A valine on a helix of the target, surrounded by greasy binder side chains, is the landmark of this site on UPF0225 protein GX344_01695 from Actinomycetes. The design facing it is an 81-residue, three-helix minibinder. Every structure and change in binding here is computed rather than measured.

Target: MSVLADPDVSSLDAHAHHLTVCRARPAYPQSGPERHRLHCLCKSGPVIAKCPCGNGAYASCCGPLHVVERPAETAEELMRSRYSAFVLGHEDYLTITWHPRTRPSTLELPDRTWTGLEIVDTVDGGQDDIEGIVEFIARYRGGEQRERSIFSRRAGRWVYVHAV

Starting binder: MSFEQFKRVFEEALRRFGYEGLGLSEEELRRAYEEFVREAGEELEERLARFGVEEEEEIDAYLFFMLFGFLAEAIKRKRAQ

The predicted pose of the binder on its target:
């Protein structure tokens, strides 16, 4: 179910202090008879009007990416969409946009109240590039995290590789 | 990679993104499979070979990782019906 297309969009702030997040699932689908299929059915948080990444309305910014309507077109757009996914608890989106060689075997979201995102610098990562670096500051209540993240284009779309 | 492996991972991906009710037919799934093989199959096989990936679970992870664009296209087509 998409949180983006709600015609009764409320004015709730995308930086809400509490999101209901279901138990973490394995980082990708598992195969075999012991395959574990836990679906998060309790992700029914508030309608998000403003995108957590700070770049406008959620419905026209990161939302379409989170519901798989289109891939990110640049490394910066992917980075913003992943930040928003961390804020909103969209674990499957984080998994499918994470290079499998560097992705942790279990995705655990930090227990933080995110308060903002600032893009500090980008190196390449444009629509015609195959690699990109995005440096950013992710702010949370009580601190901030500065990171330089490496992105690459795989199968026609941007994915996160690792931080440096 | 077989159609059955592709179908299993593709349907699970749809479920994880909330599209289990989309109702893709086997014909629609085979179309997505053929598009994947044509457009991304060589890249998948090269990566599996380069990194010595042989375990089914790890192959599924690479497949899931490569599906985003193909999921998006299948969803778009189904909604246009």
């Amino acid at each position: 179910m998409s949180v983006l297309a709600d015609p009764d969009v409320s004015s709730l702030d995308a930086h809400a202090h509490h999101l209901t997040v279901c138990r973490a699932r394995p980082a990708y689908p598992q195969s075999g008879p012991e395959r574990h299929r836990l679906h998060c059915l309790c992700k029914s948080g508030p309608v998000i009007a403003k995108c957590p990444c700070g770049n406008g309305a959620y419905a026209s910014c990161c939302g379409p990416l989170h519901v798989v309507e289109r891939p990110a077109e640049t490394a910066e757009e992917l980075m913003r969409s992943r930040y928003s996914a961390f804020v909103l608890g969209h674990e499957d989106y984080l998994t499918i946009t994470w290079h499998p060689r560097t992705r942790p075997s279990t995705l655990e979201l930090p227990d933080r109240t995110w308060t903002g995102l600032e893009i500090v610098d980008t190196v390449d990562g444009g629509q015609d590039d195959i690699e990109g670096i995005v440096e950013f500051i992710a702010r949370y209540r009580g601190g901030e995290q500065r990171e330089r993240s490496i992105f690459s284009r795989r199968a026609g779309r941007w994915v996160y590789v690792h931080a440096v | 990679m077989s159609f059955e492996q592709f179908k299993r991972v593709f349907e699970e991906a749809l479920r994880r993104f909330g599209y289990e009710g989309l109702g893709l037919s086997e014909e629609e799934l085979r179309r997505a499979y053929e598009e994947f093989v044509r457009e991304a199959g060589e890249e998948l096989e090269e990566r599996l070979a380069r990194f010595g990936v042989e375990e089914e679970e790890e192959i599924d992870a690479y497949l899931f990782f490569m599906l985003f664009g193909f999921l998006a296209e299948a969803i778009k087509r189904k909604r246009a019906q």

All substitutions are in the binder, and each variant is built on the running best, initially the starting design.

## Phe64Pro/Phe65Tyr

Does Phe64Pro/Phe65Tyr compromise binding relative to the running best?

Result: Yes, predicted binding suffers badly. These helix 3 rings originally cover target Thr95, Ile96, Trp98 and Pro100, among others, and the variant has no reliable placement. Proline probably disrupts the helix, though tyrosine may contribute.

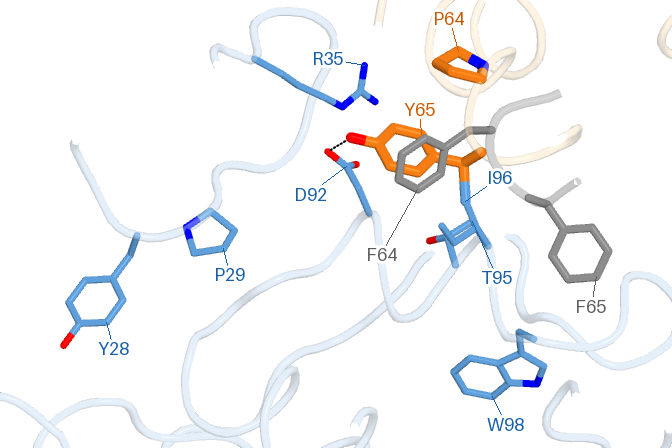
Phe64Pro/Phe65Tyr near target Thr95, Ile96 and Trp98, with old side chains gray, new ones orange and target residues blue. Here and below, any dashes link polar atoms that lie close in one sampled model; a bond that most other predictions lack is treated as absent in the text.

## Phe17Met/Glu43Gln

Tighter or looser binding after Phe17Met/Glu43Gln?

Result: Much looser, as modelled. Binder Phe17, on helix 1, normally nestles against target Val68, Asp92, Tyr93 and Ile96, while Glu43 on helix 2 hydrogen-bonds to the target's Ala155 backbone. No convincing complex remains to show which substitution matters.

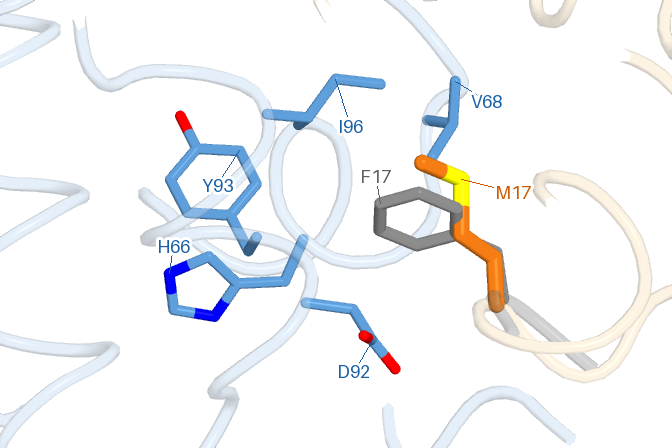
Phe17Met overlaid on the earlier pose, near target Val68 and Tyr93.

## Arg15Trp/Phe65Ser

Does Arg15Trp/Phe65Ser improve affinity for the target?

Result: Yes, predicted affinity improves, and both substitutions carry forward. Binder Phe65 touched target Trp98, His99, Pro100, Arg154 and Val159; serine keeps only Pro100, and the binder shifts. A smaller side chain may let helix 3 settle more comfortably. Position 15 on helix 1 has no stable contact before or after, but could share the credit.

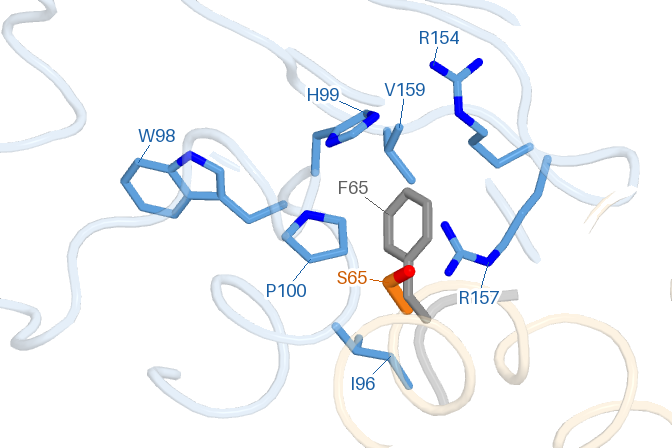
Phe65Ser near target Trp98, Pro100 and Arg154.

## Phe17Tyr/Ser65Phe

Is binding lost with Phe17Tyr/Ser65Phe?

Result: Yes, predicted binding declines sharply. The binder has no clear docking position. Tyrosine may bury a hydroxyl among target Val68, Tyr93 and Ile96, while phenylalanine restores bulk beside target Pro100.

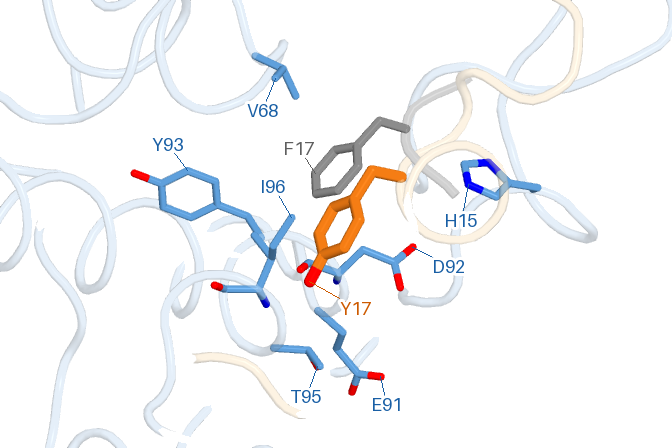
Phe17Tyr overlaid on the earlier pose, near target Asp92 and Ile96.

## Phe68Ser/Phe70Tyr

Is Phe68Ser/Phe70Tyr bad news for binding?

Result: Yes, the prediction is very bad news. On helix 3, Phe68 lies against target Val68, Arg70, Pro71, Tyr93 and Ile96, whereas binder Phe70 only grazes target Ala155. Losing the ring at 68 is the likelier reason no dependable complex emerges.

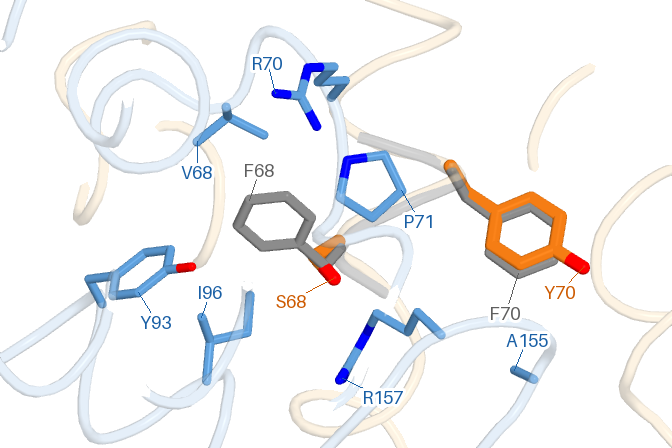
Phe68Ser/Phe70Tyr overlaid on the earlier pose, near target Pro71, Tyr93 and Ala155.

## Phe17Pro/Ser65Asn

Does the Phe17Pro/Ser65Asn variant represent an improvement in binding?

Result: No, a large predicted regression. Proline removes the ring facing target Tyr93 and probably distorts helix 1. With the binder's placement uncertain, the effect of asparagine beside target Pro100 is unreadable.

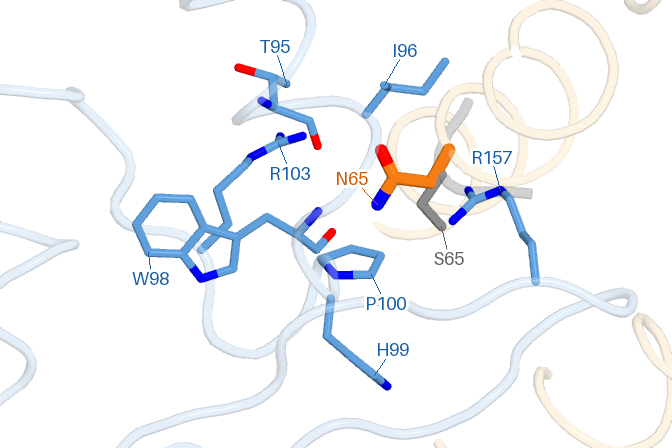
Ser65Asn overlaid on the earlier pose, near target Trp98 and Pro100.

## Arg16Glu/Tyr19Phe

Does Arg16Glu/Tyr19Phe compromise binding?

Result: Yes, severely, according to the prediction. Arg16 on helix 1 forms a salt bridge with target Asp92, which glutamate should repel. Tyr19, in a binder loop, hydrogen-bonds to the target's Val67 backbone, and phenylalanine lacks the necessary hydroxyl. Either loss could explain why the variant finds no definite seat.

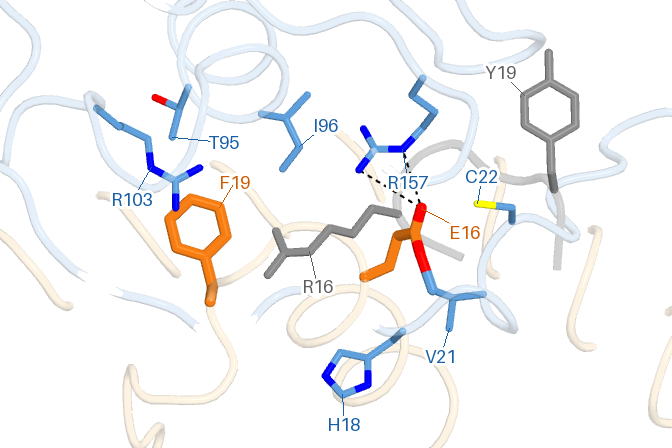
Arg16Glu/Tyr19Phe with target His18, Thr95 and Ile96.

## Trp15Ser/Tyr19Trp

Tighter or looser after Trp15Ser/Tyr19Trp?

Result: Far looser, by prediction. Binder Trp19 keeps the bond to target Val67 but no longer packs against target Val68, where binder Leu71 takes over from Ile75. Position 15 has no lasting contact either way. These modest changes don't explain so large a drop.

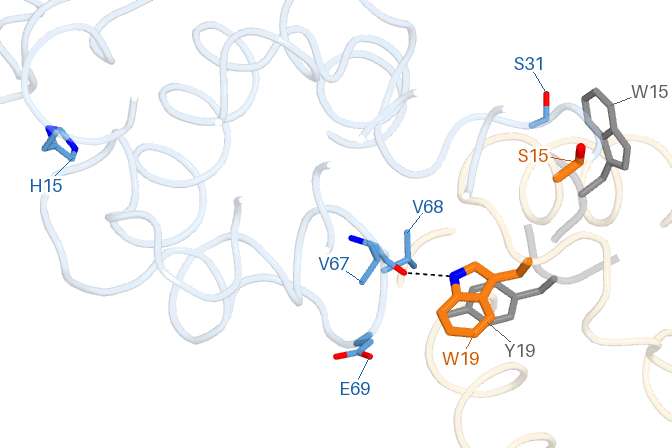
Trp15Ser/Tyr19Trp with target Val67 and Val68.

## Arg16Asp/Phe51Leu

Does Arg16Asp/Phe51Leu improve affinity?

Result: No, computed affinity drops steeply. Again an acid replaces the partner of target Asp92, and helix 2 also loses the ring resting on target Arg101. No trustworthy arrangement emerges, and charge repulsion is a plausible but unisolated cause.

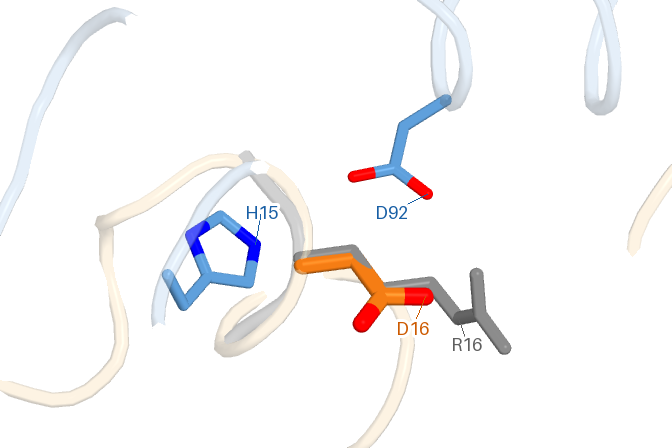
Arg16Asp overlaid on the earlier pose, near target His15 and Asp92.

## Arg47Glu/Phe68Tyr

Is binding lost with Arg47Glu/Phe68Tyr?

Result: No, a large gain is predicted, and both substitutions join the running best. On helix 2, Arg47 held a positive charge beside target Arg154; glutamate turns that likely repulsion into a salt bridge. Binder Tyr68 keeps the ring's packing, while its hydroxyl bonds to the backbone of target Leu65 and Arg70. Both changes look helpful, though neither is tested alone.

The binder also shifts: its Ala40 meets target Ala155, its Ser65 leaves target Pro100, and its backbone at 62 and 65 bonds to target Arg154.

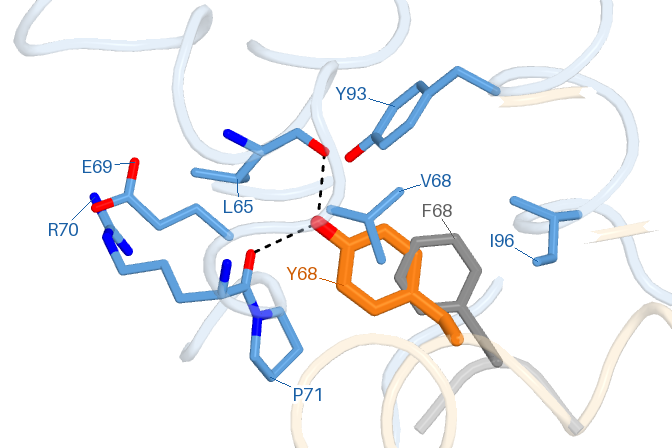
Phe68Tyr near target Leu65, Arg70 and Tyr93.

## Glu12Asp/Tyr62Phe

Is Glu12Asp/Tyr62Phe bad news for binding?

Result: No, the prediction is neither good nor bad, so the running best stays. On helix 3, Phe62 retains the contacts with target Pro100 and Arg154 and adds Arg101, suggesting the hydroxyl is dispensable. As the binder moves, its Asp12 gains a salt bridge with target Arg35, while its Trp15 loses contact with target Tyr28.

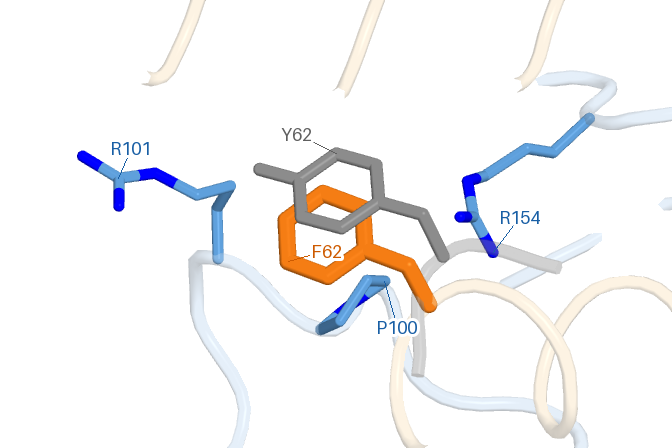
Tyr62Phe near target Pro100, Arg101 and Arg154.

## Phe17Leu/Glu57Asp

Does Phe17Leu/Glu57Asp represent an improvement?

Result: No; modelled binding is about the same, and neither substitution is kept. In a shifted pose, binder Leu17 holds target Val68 and Asp92 but misses Tyr93 and Ile96. Binder Tyr19 now leans on target Val68, perhaps compensating. The shorter acid at 57, on helix 3, lets go of target Gly32.

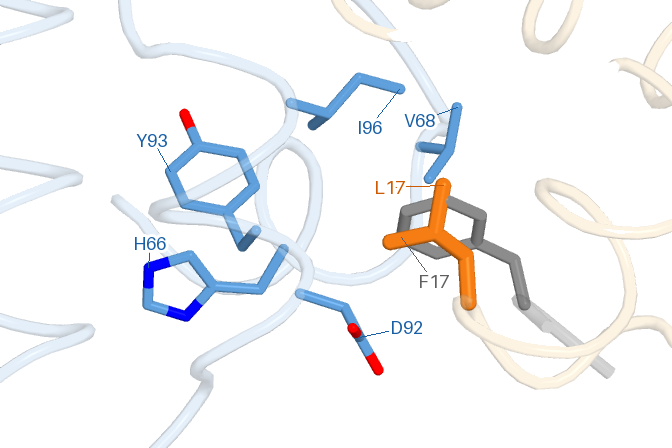
Phe17Leu near target Val68, Asp92 and Tyr93.

## Ser65Asn/Tyr68Trp

Does Ser65Asn/Tyr68Trp compromise binding?

Result: Yes, it greatly weakens predicted binding. Binder Trp68 packs more widely but forfeits the bonds to the backbone of target Leu65 and Arg70. Binder Asn65 gains bonds to the backbone of target Ile96 and Trp98, yet the binder moves, parting its Tyr62 backbone from target Arg154 and its Trp15 from target Tyr28. The larger pair may force a poorer fit.

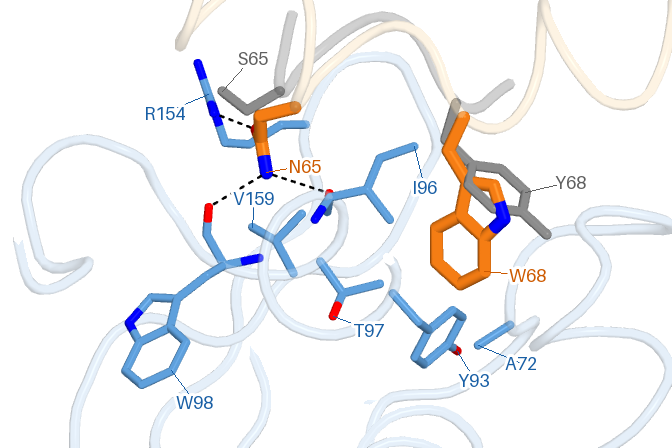
Ser65Asn/Tyr68Trp near target Tyr93, Ile96 and Trp98.

## Arg16Lys/Glu57Arg

Tighter or looser after Arg16Lys/Glu57Arg?

Result: Neither, really, in the prediction, and the running best stands. Binder Lys16 preserves the salt bridge with target Asp92, and its backbone bonds to target Arg25, suggesting either positive side chain serves. Binder Arg57 gives up target Gly32 at no evident cost.

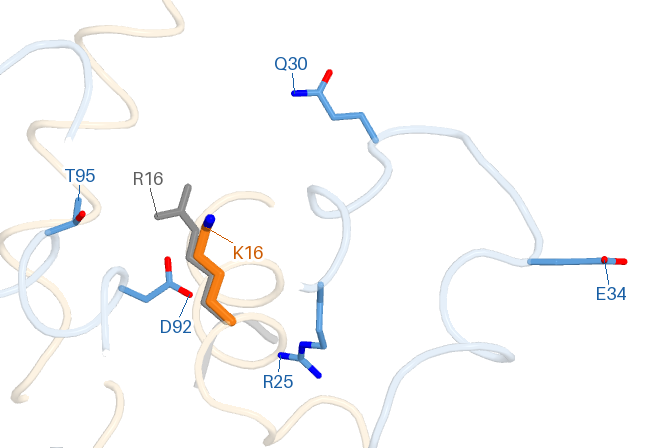
Arg16Lys near target Arg25 and Asp92.

## Arg8Glu/Ser65Phe

Does Arg8Glu/Ser65Phe improve affinity?

Result: No, expected affinity drops. Phenylalanine regains its broad packing around target Trp98 and Pro100 but sacrifices serine's hydrogen bonds to target Arg154. The repositioned binder gains contacts with target His99, while its Tyr62 and Met66 lose theirs with target Arg154, and its Ala40 leaves target Ala155. Binder position 8 makes no consistent contact, so bulk at 65 is the likelier cause.

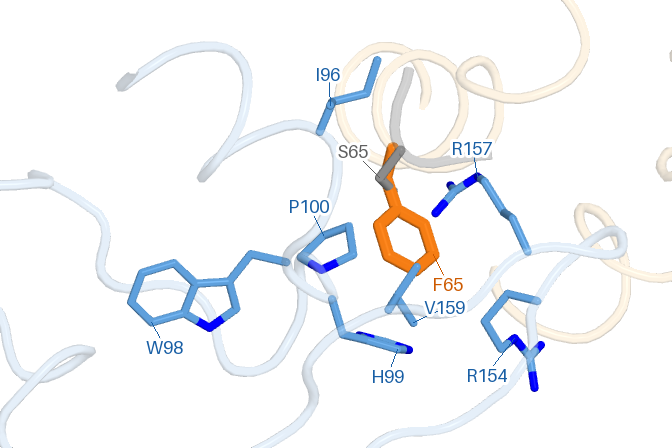
Ser65Phe near target His99, Pro100 and Arg154.

## What this target wants

The best design overall is Arg15Trp/Arg47Glu/Phe65Ser/Phe68Tyr, with a confidently modelled interface and far better predicted binding than the start.

Final binder: MSFEQFKRVFEEALWRFGYEGLGLSEEELRRAYEEFVREAGEELEEELARFGVEEEEEIDAYLFSMLYGFLAEAIKRKRAQ

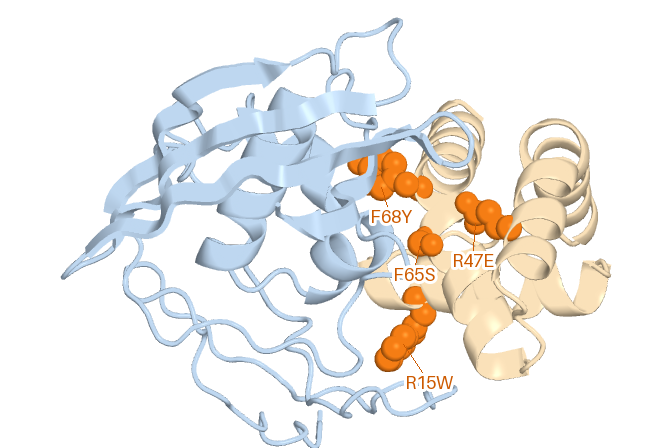
The final complex, with the target pale blue, the binder pale orange and side chains differing from the start as orange spheres.

The predictions favor covering target Val68, Tyr93 and Ile96 with binder positions 17 and 68. Phenylalanine or leucine suits 17, while tyrosine at 68 combines packing with hydrogen bonds to the target backbone, which binder Tyr19 also reaches. They favor complementary charges too: arginine or lysine at 16 for target Asp92, and glutamate at 47 for target Arg154, supported by a small, polar serine at 65.

Because substitutions come in pairs, blame is inferred, but the predictions argue against helix prolines, acids at 16, bulk at 65, and serine or tryptophan at 68. On this surface, extra packing seems a poor trade for well-placed hydrogen bonds.